# A helical minibinder against an isochorismatase-like protein

The target is an isochorismatase-like domain-containing protein from Rhodobacterales, and the sequence used here may be a single domain of it.

Target sequence: MTTALIVVDMQVSLIEDETPNPGEILDIVAGLVEVARGDGVPVVWITDSRVEPDVALHPSFTPAEDEPQIVKTHGNAFEGTDLEAELTILGAERVIVCGMQSDGCIHATVRAGAALGFQAVLVSDAHTTHAFESRDWQAVIAGENETLARLDNVAVLPLDEIVM

Starting binder, 77 residues: SGFTEEDRQRLAAMERRFVAYTERQGFSPEDKEEARRIFRLYAGFRREAADTGSSEARSQAAEALAELRRFEERAQQ

The two are predicted to dock like this:
């Protein structure tokens, strides 16, 4: 089964201004990208143009020339973009999803990918969310892992169980 | 609104990467030509959907992608 890795919204202002565990999530996602590249698994980069003031992909990441970079304007990365077409021309049947925000763009993108017929894998410890207004961001992550695991065509697996 | 220069460049880059993919997968010359034809059908409907806002063109683009995925599965036997 041919696989692609989708990296969602690992952007400067989200990391610096909103993310409670910035060093941790950067390290985990960078590790996934390294494994994907080493195994010949295509990497697709998603950024949200609505992010301010610094929309740029975090400088820890350097997309390769053959790795698509997709800009979105909705939570769902498939909406209004060429993401489905990009995955199709890569031959992808399975998508591994990581990044942020767990209860926003991650939630919407995993659901949309599954609805389109992809086998979606959410890496349970490779997505994060904000802690605004003192909310329990770790409980939000755990809740998304539980909710999304109930969907058809979705698997939620920890990093150490991911097979590329 | 509409089909932009950025859209055109993106579709051209996708086609180049798709041709490279079919070569790496060892598609026959006939299968490479057919895969490229279906991709161009998708690109045409994608452009029409962007230019006109047509829901029918959007559905036709989606159908072309589904056909391309089925063709890819067959061609990789």
């Amino acid at each position: 089964m041919t696989t692609a890795l989708i990296v969602v919204d690992m952007q400067v202002s989200l990391i610096e201004d909103e993310t409670p565990n910035p060093g941790e999530i950067l390290d985990i996602v960078a590790g996934l990208v390294e494994v994907a590249r080493g195994d010949g698994v295509p990497v697709v980069w998603i950024t949200d143009s609505r992010v301010e003031p610094d929309v740029a992909l975090h400088p820890s990441f350097t997309p390769a020339e053959d790795e698509p970079q997709i800009v979105k304007t909705h939570g769902n990365a498939f909406e209004g973009t060429d993401l489905e077409a990009e995955l199709t021309i890569l031959g992808a049947e399975r998508v591994i999803v990581c990044g942020m925000q767990s209860d926003g763009c991650i939630h919407a993108t995993v659901r949309a990918g599954a609805a389109l017929g992809f086998q979606a894998v959410l890496v349970s410890d490779a997505h994060t969310t904000h802690a605004f207004e003192s909310r329990d961001w770790q409980a939000v992550i755990a809740g998304e892992n539980e909710t999304l695991a109930r969907l058809d065509n979705v698997a939620v697996l920890p990093l150490d169980e991911i097979v590329m | 609104s509409g089909f932009t220069e950025e859209d055109r460049q993106r579709l051209a880059a996708m086609e180049r990467r798709f041709v490279a993919y079919t070569e790496r997968q060892g598609f026959s010359p006939e299968d490479k030509e057919e895969a490229r034809r279906i991709f161009r059908l998708y690109a045409g409907f994608r452009r029409e959907a962007a230019d006109t806002g047509s829901s029918e063109a959007r559905s036709q683009a989606a159908e072309a992608l589904a056909e391309l995925r089925r063709f890819e599965e067959r061609a990789q036997q």

The site centres on a target helix that presents acidic D82, E84 and E86 alongside A85, T88, I89 and L90. Around it lie L116 and loop residues including T2, P68, G91, E93, G117 and F118. The binder meets this surface with three helices.

All structures and outcomes here come from computation, not from experiment. Each variant is made from the working design, meaning the best so far, and is compared with it.

## The central helix and its flanks

F18L, in binder helix 1, ranks better than the starting design. Both phenylalanine and leucine rest against target I89, but with leucine present, binder M14 also reaches target A85 and binder R17 reaches L90. Binder R69 loses its salt bridge to target E84. The smaller hydrophobic side chain may let helix 1 settle more closely, and F18L enters the working design.

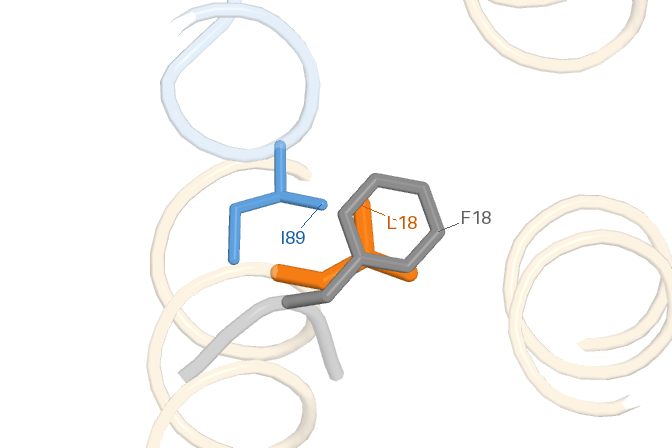
F18L beside target I89, with the old side chain in gray, the new one in orange and the target in blue. Dashes in these pictures mark polar contacts in a single prediction; the text follows the consensus of the predictions, so the two can differ.

R10M, earlier in helix 1, is expected to hurt and is not kept. Arginine lies against target D82 and forms a salt bridge with it. Methionine still touches D82 but carries no charge, so the missing ion pair is the likely cost.

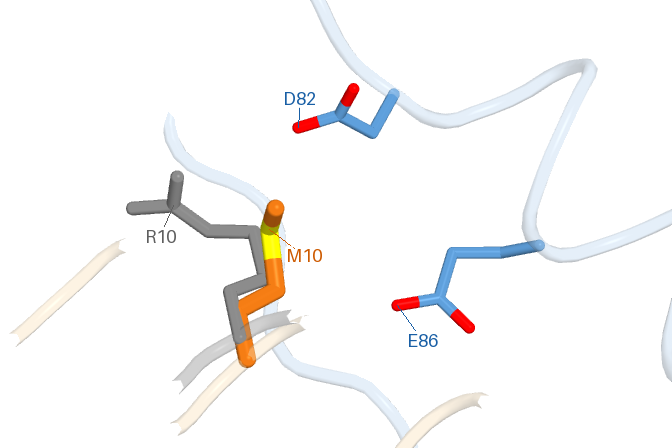
R10M with target D82 and E86.

In helix 3, E73L is predicted to be neutral. The glutamate sits near another negative charge, target E93, and leucine replaces that pairing with simple packing. Relieving the repulsion brings no evident gain in this background, and the working design stays as it is.

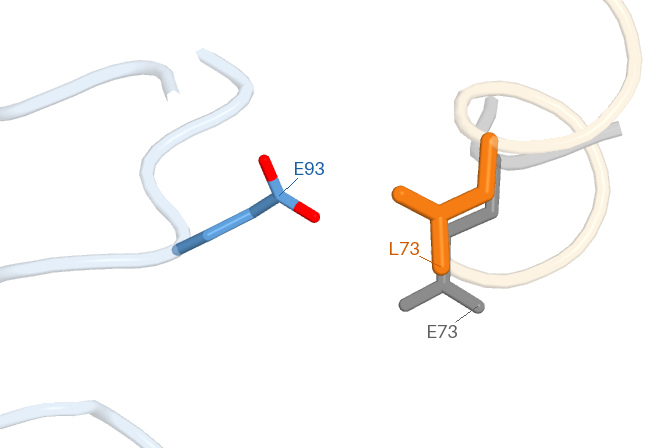
E73L next to target E93.

## Around target A85, T88 and I89

The helix 2 change F39V ranks far lower and is dropped. Valine contacts target I89 just as phenylalanine does, but other contacts shift. Binder R69 leaves target L116 and F118 for a salt bridge with E84 and a hydrogen bond to T88, while binder R10 stops packing against D82. The large ring probably fills space that valine cannot, helping to set how the binder sits on the helix.

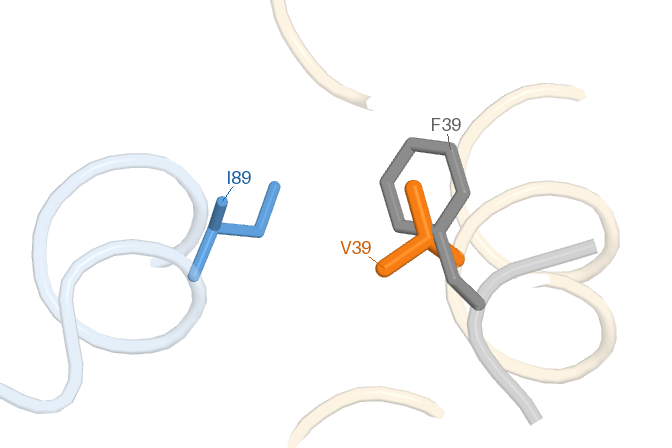
F39V and target I89.

L65M, in helix 3, is predicted to be strongly deleterious, so leucine stays. Leucine covers target E84, A85 and T88, whereas methionine gives up E84 and extends to I89. Binder R10 also loses its packing against target D82. The unbranched side chain may fit this patch differently, though such modest shifts do not fully explain the size of the penalty.

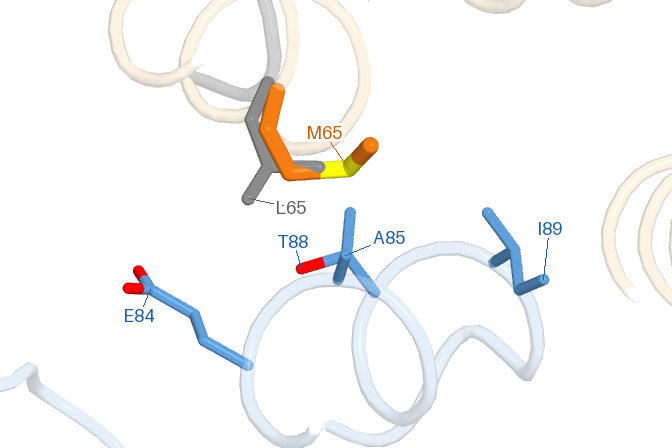
L65M among target E84, A85, T88 and I89.

Back in helix 1, M14R ranks far worse and is set aside. Methionine lies across target A85, E86 and I89. Arginine leaves A85 and forms salt bridges with D82 and E86, but binder R10 loses its hold on D82, and binder Y42 comes away from A85. Because binder R10 and R17 already pair with these acids in the starting design, another long cation may simply compete with its neighbours.

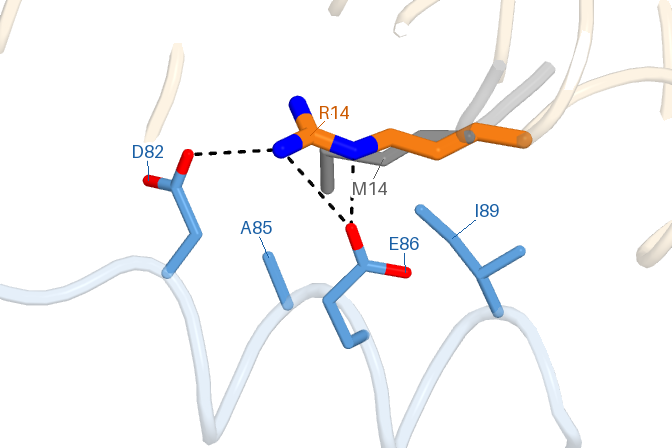
M14R with target D82, A85, E86 and I89.

E72I, in helix 3, is expected to help and is carried forward. Either side chain only grazes target T88, I89 and G91, and the one difference elsewhere is that binder R17 no longer touches target L90. The contacts do not explain the gain. One possibility is that a nonpolar residue costs less than a carboxylate to shield from water beside this uncharged patch.

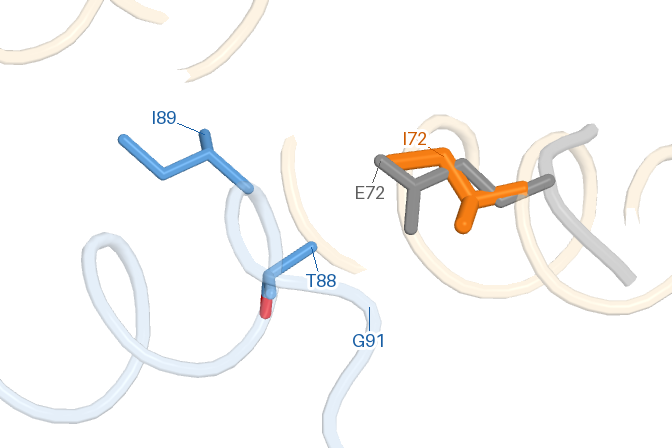
E72I near target T88, I89 and G91.

With Y42A in helix 2, the design ranks much lower. Tyrosine leans on target A85, while alanine makes no lasting contact with the target. Removing the ring probably leaves a gap over that small target residue. The working design retains Y42.

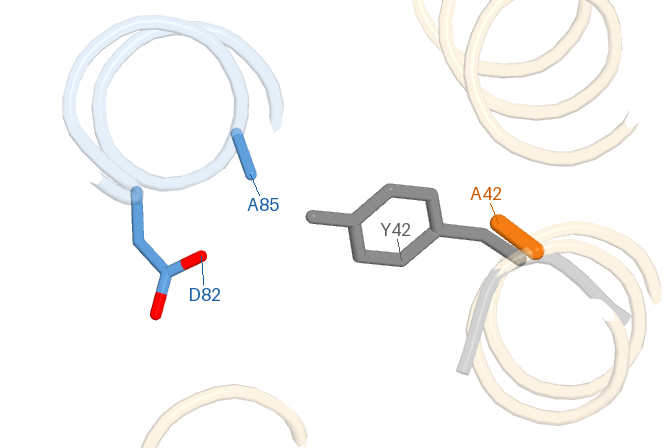
Y42A with target D82 and A85.

The combined variant M14K/Y42R/E73A, which alters all three helices, is expected to hurt a great deal, and none of it is kept. Binder K14 forms salt bridges with target D82 and E86, and binder R42 forms another with D82, but both positions lose their packing on A85. Binder A73 removes the like charge near target E93 and only brushes that residue.

Along helix 3, I72 gains contact with target T88 and Q76 with the G91 backbone, while R69 trades a hydrogen bond to the target G117 backbone for a salt bridge with E84. No single change can be blamed, although the result resembles M14R and is consistent with too much positive charge around D82.

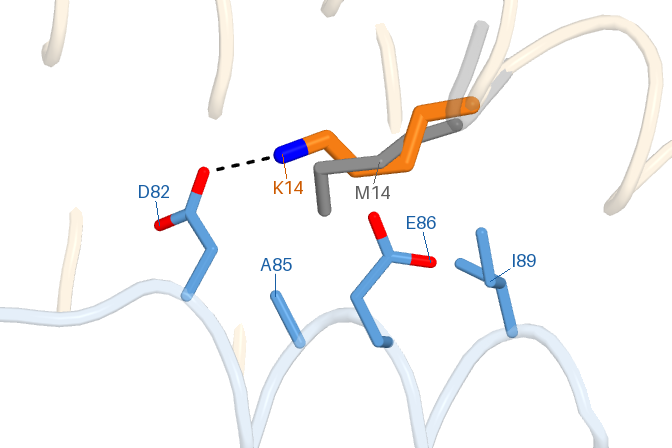
M14K, one change of the combined variant, with target D82, A85, E86 and I89.

## The helix end and the G91 to E93 loop

Made again on the working design that now contains I72, E73L ranks higher and is adopted. As before, leucine packs against target E93 where glutamate placed a like charge. This time binder Q76 also gains a hydrogen bond to the backbone of target G91. The two backgrounds differ only at binder position 72, which suggests that the value of L73 depends on its neighbour.

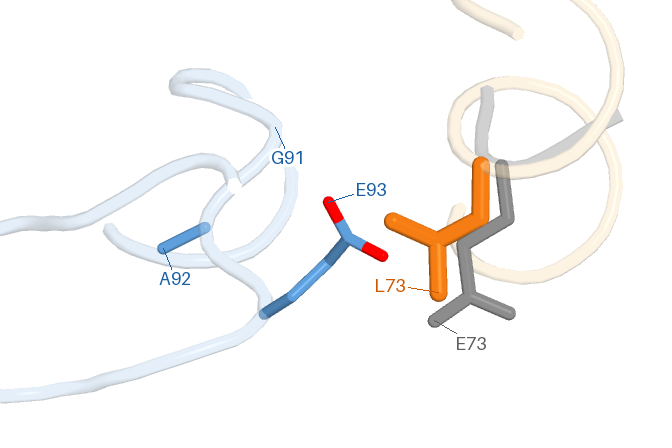
E73L beside target G91, A92 and E93.

L11F/V19M/Y21H, all in helix 1, is predicted to be beneficial, and all three changes join the working design. Binder H21 keeps the tyrosine's packing on target L90 and G91 and adds a hydrogen bond to the L90 backbone. Binder F11 just reaches target D82, where leucine has no stable contact, and position 19 stays clear of the target in both forms. Binder M14 loses touch with D82.

Backbone carbonyls at the end of a helix often lack partners, so the new hydrogen bond is a plausible contributor. No variant separates it from the other two changes, however.

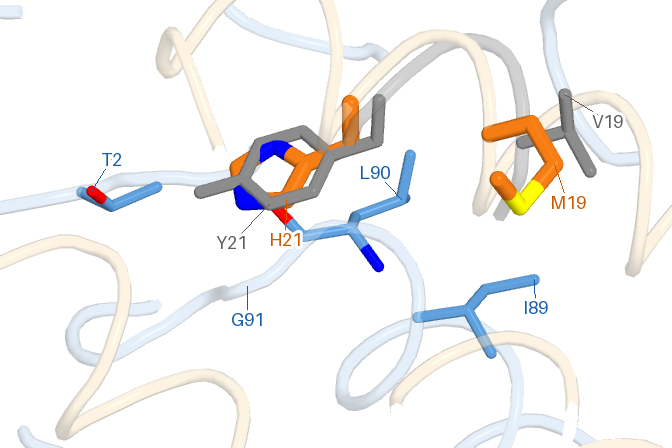
Y21H and V19M, with target T2, I89, L90 and G91.

R10F/H21R/E67I ranks worse and is discarded. In helix 1, F10 lies against target D82 without the salt bridge, and R21 preserves the hydrogen bond and packing with target L90 but loses G91. Position 67, in helix 3, has no steady contact either way. Binder Q76 also loses a hydrogen bond to target E93. The missing ion pair echoes R10M, but the other changes may share the cost.

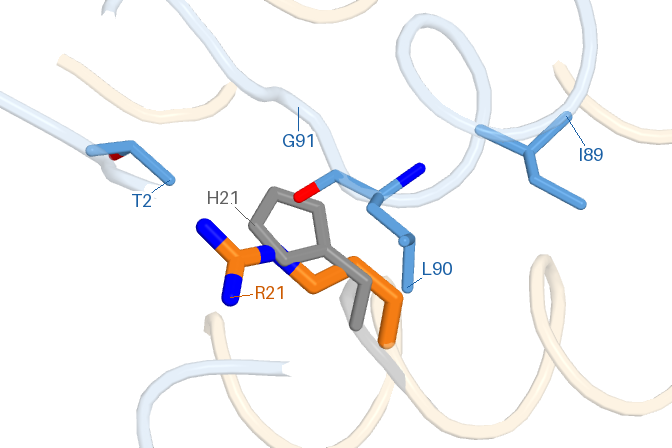
H21R with target T2, I89, L90 and G91.

## Around target E84 and E86

L65R ranks about level with the working design, which keeps its leucine. Arginine maintains packing on target E84 and A85 and adds a salt bridge to E84. It gives up T88, and binder R69 loses contact with target F118. The ion pair may offset these losses. Both leucine and arginine reach E84 while methionine does not, which could be part of why L65M fares so differently.

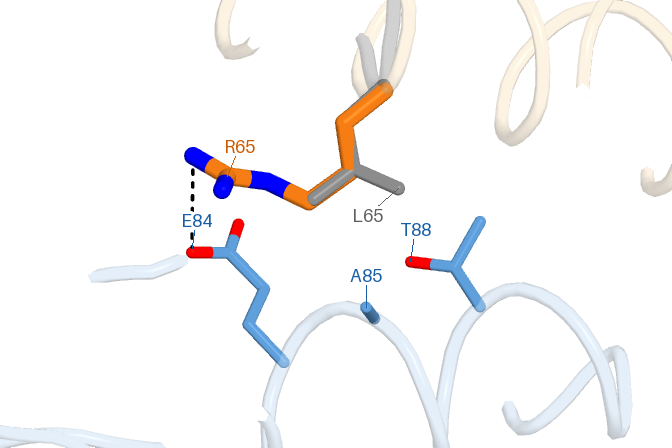
L65R with target E84, A85 and T88.

M14S is expected neither to help nor to hurt, and is not carried forward. Serine exchanges methionine's packing on target A85, E86 and I89 for a hydrogen bond to E86. Hydrophobic bulk therefore seems dispensable here. The penalty for M14R more likely comes from introducing a long, charged side chain than from removing methionine.

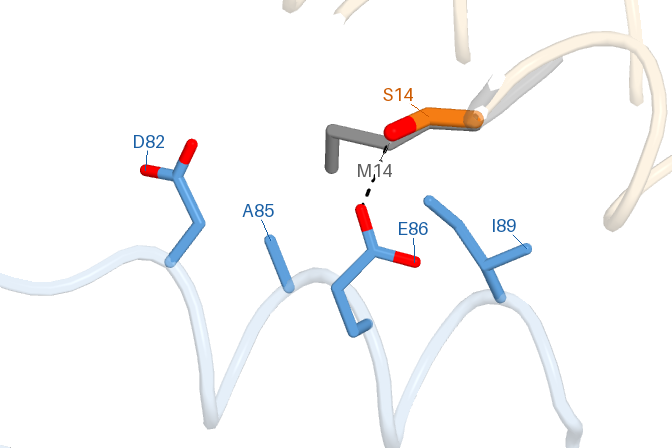
M14S beside target D82, A85, E86 and I89.

## The loops at target T2 and E93

Q76V, near the binder's C terminus, is predicted to be deleterious, so glutamine remains. Glutamine hydrogen bonds to target T2, E93 and the G91 backbone, and also rests against G91. Valine is shorter, has no polar group and makes no steady contact. Loss of this network is the likely cause.

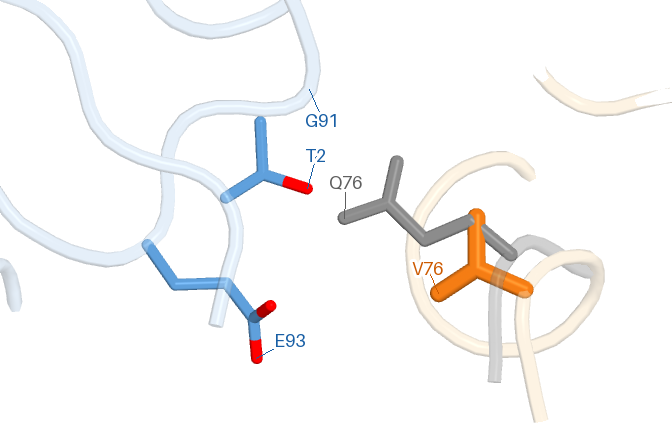
Q76V with target T2, G91 and E93.

L73R leaves the ranking essentially unchanged, and the working design keeps L73. Arginine packs against target E93 as leucine does and adds a salt bridge, but binder Q76 loses its hydrogen bond to the same residue. One polar interaction appears to substitute for the other.

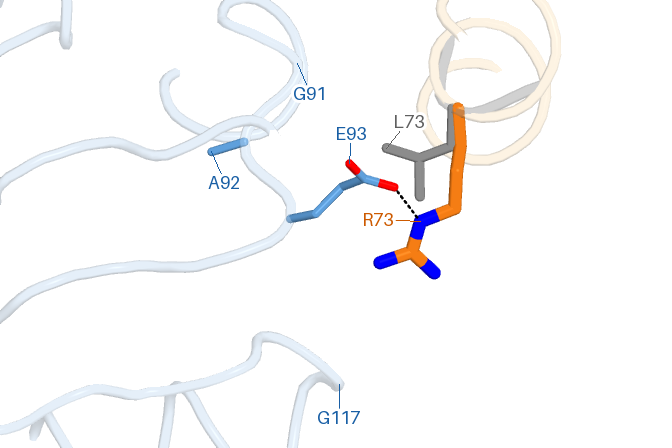
L73R with target G91, A92, E93 and G117.

## The whole interface

The best design overall carries L11F/F18L/V19M/Y21H/E72I/E73L. It ranks far better than the start, and its interface is predicted with confidence.

Final sequence: SGFTEEDRQRFAAMERRLMAHTERQGFSPEDKEEARRIFRLYAGFRREAADTGSSEARSQAAEALAELRRFILRAQQ

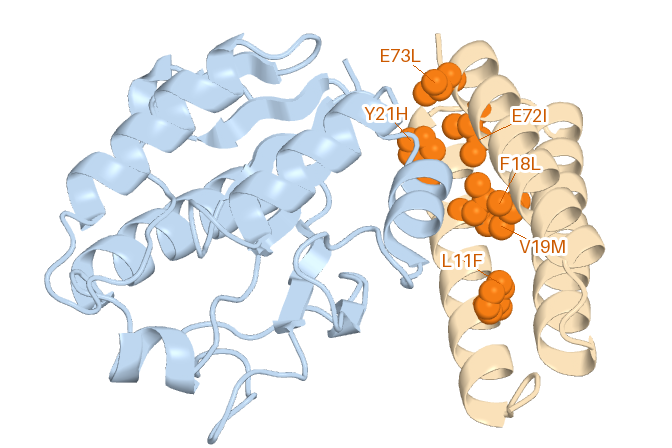
The final complex, with the target in pale blue, the binder in pale orange and side chains that differ from the start as orange spheres.

The predictions favor a well-fitted nonpolar face over target A85, T88 and I89. On the binder, this means large aromatics at F39 and Y42, leucine in preference to phenylalanine at position 18, and L68 resting on T88, although that position is not varied. Position 65 accepts leucine or arginine, both of which reach target E84, and position 14 accepts methionine or serine.

Around that face, the predictions favor specific polar partners. Binder R10 and R46 pair with target D82, and binder R17 with E86, with R10 the one supported by variants. Binder Q76 ties into target T2, G91 and E93, while binder H21 and R69 hydrogen bond to the target backbone. Isoleucine is preferred to glutamate at binder position 72, and with it in place, leucine or arginine suits position 73.

The changes to avoid, by these predictions, are shrinking binder F39 or Y42, placing methionine at 65, and making R10 or Q76 nonpolar. A long cation at position 14 is also disfavored. Although the site is acidic, no variant that introduces a new positively charged side chain ranks higher, even when that side chain forms salt bridges.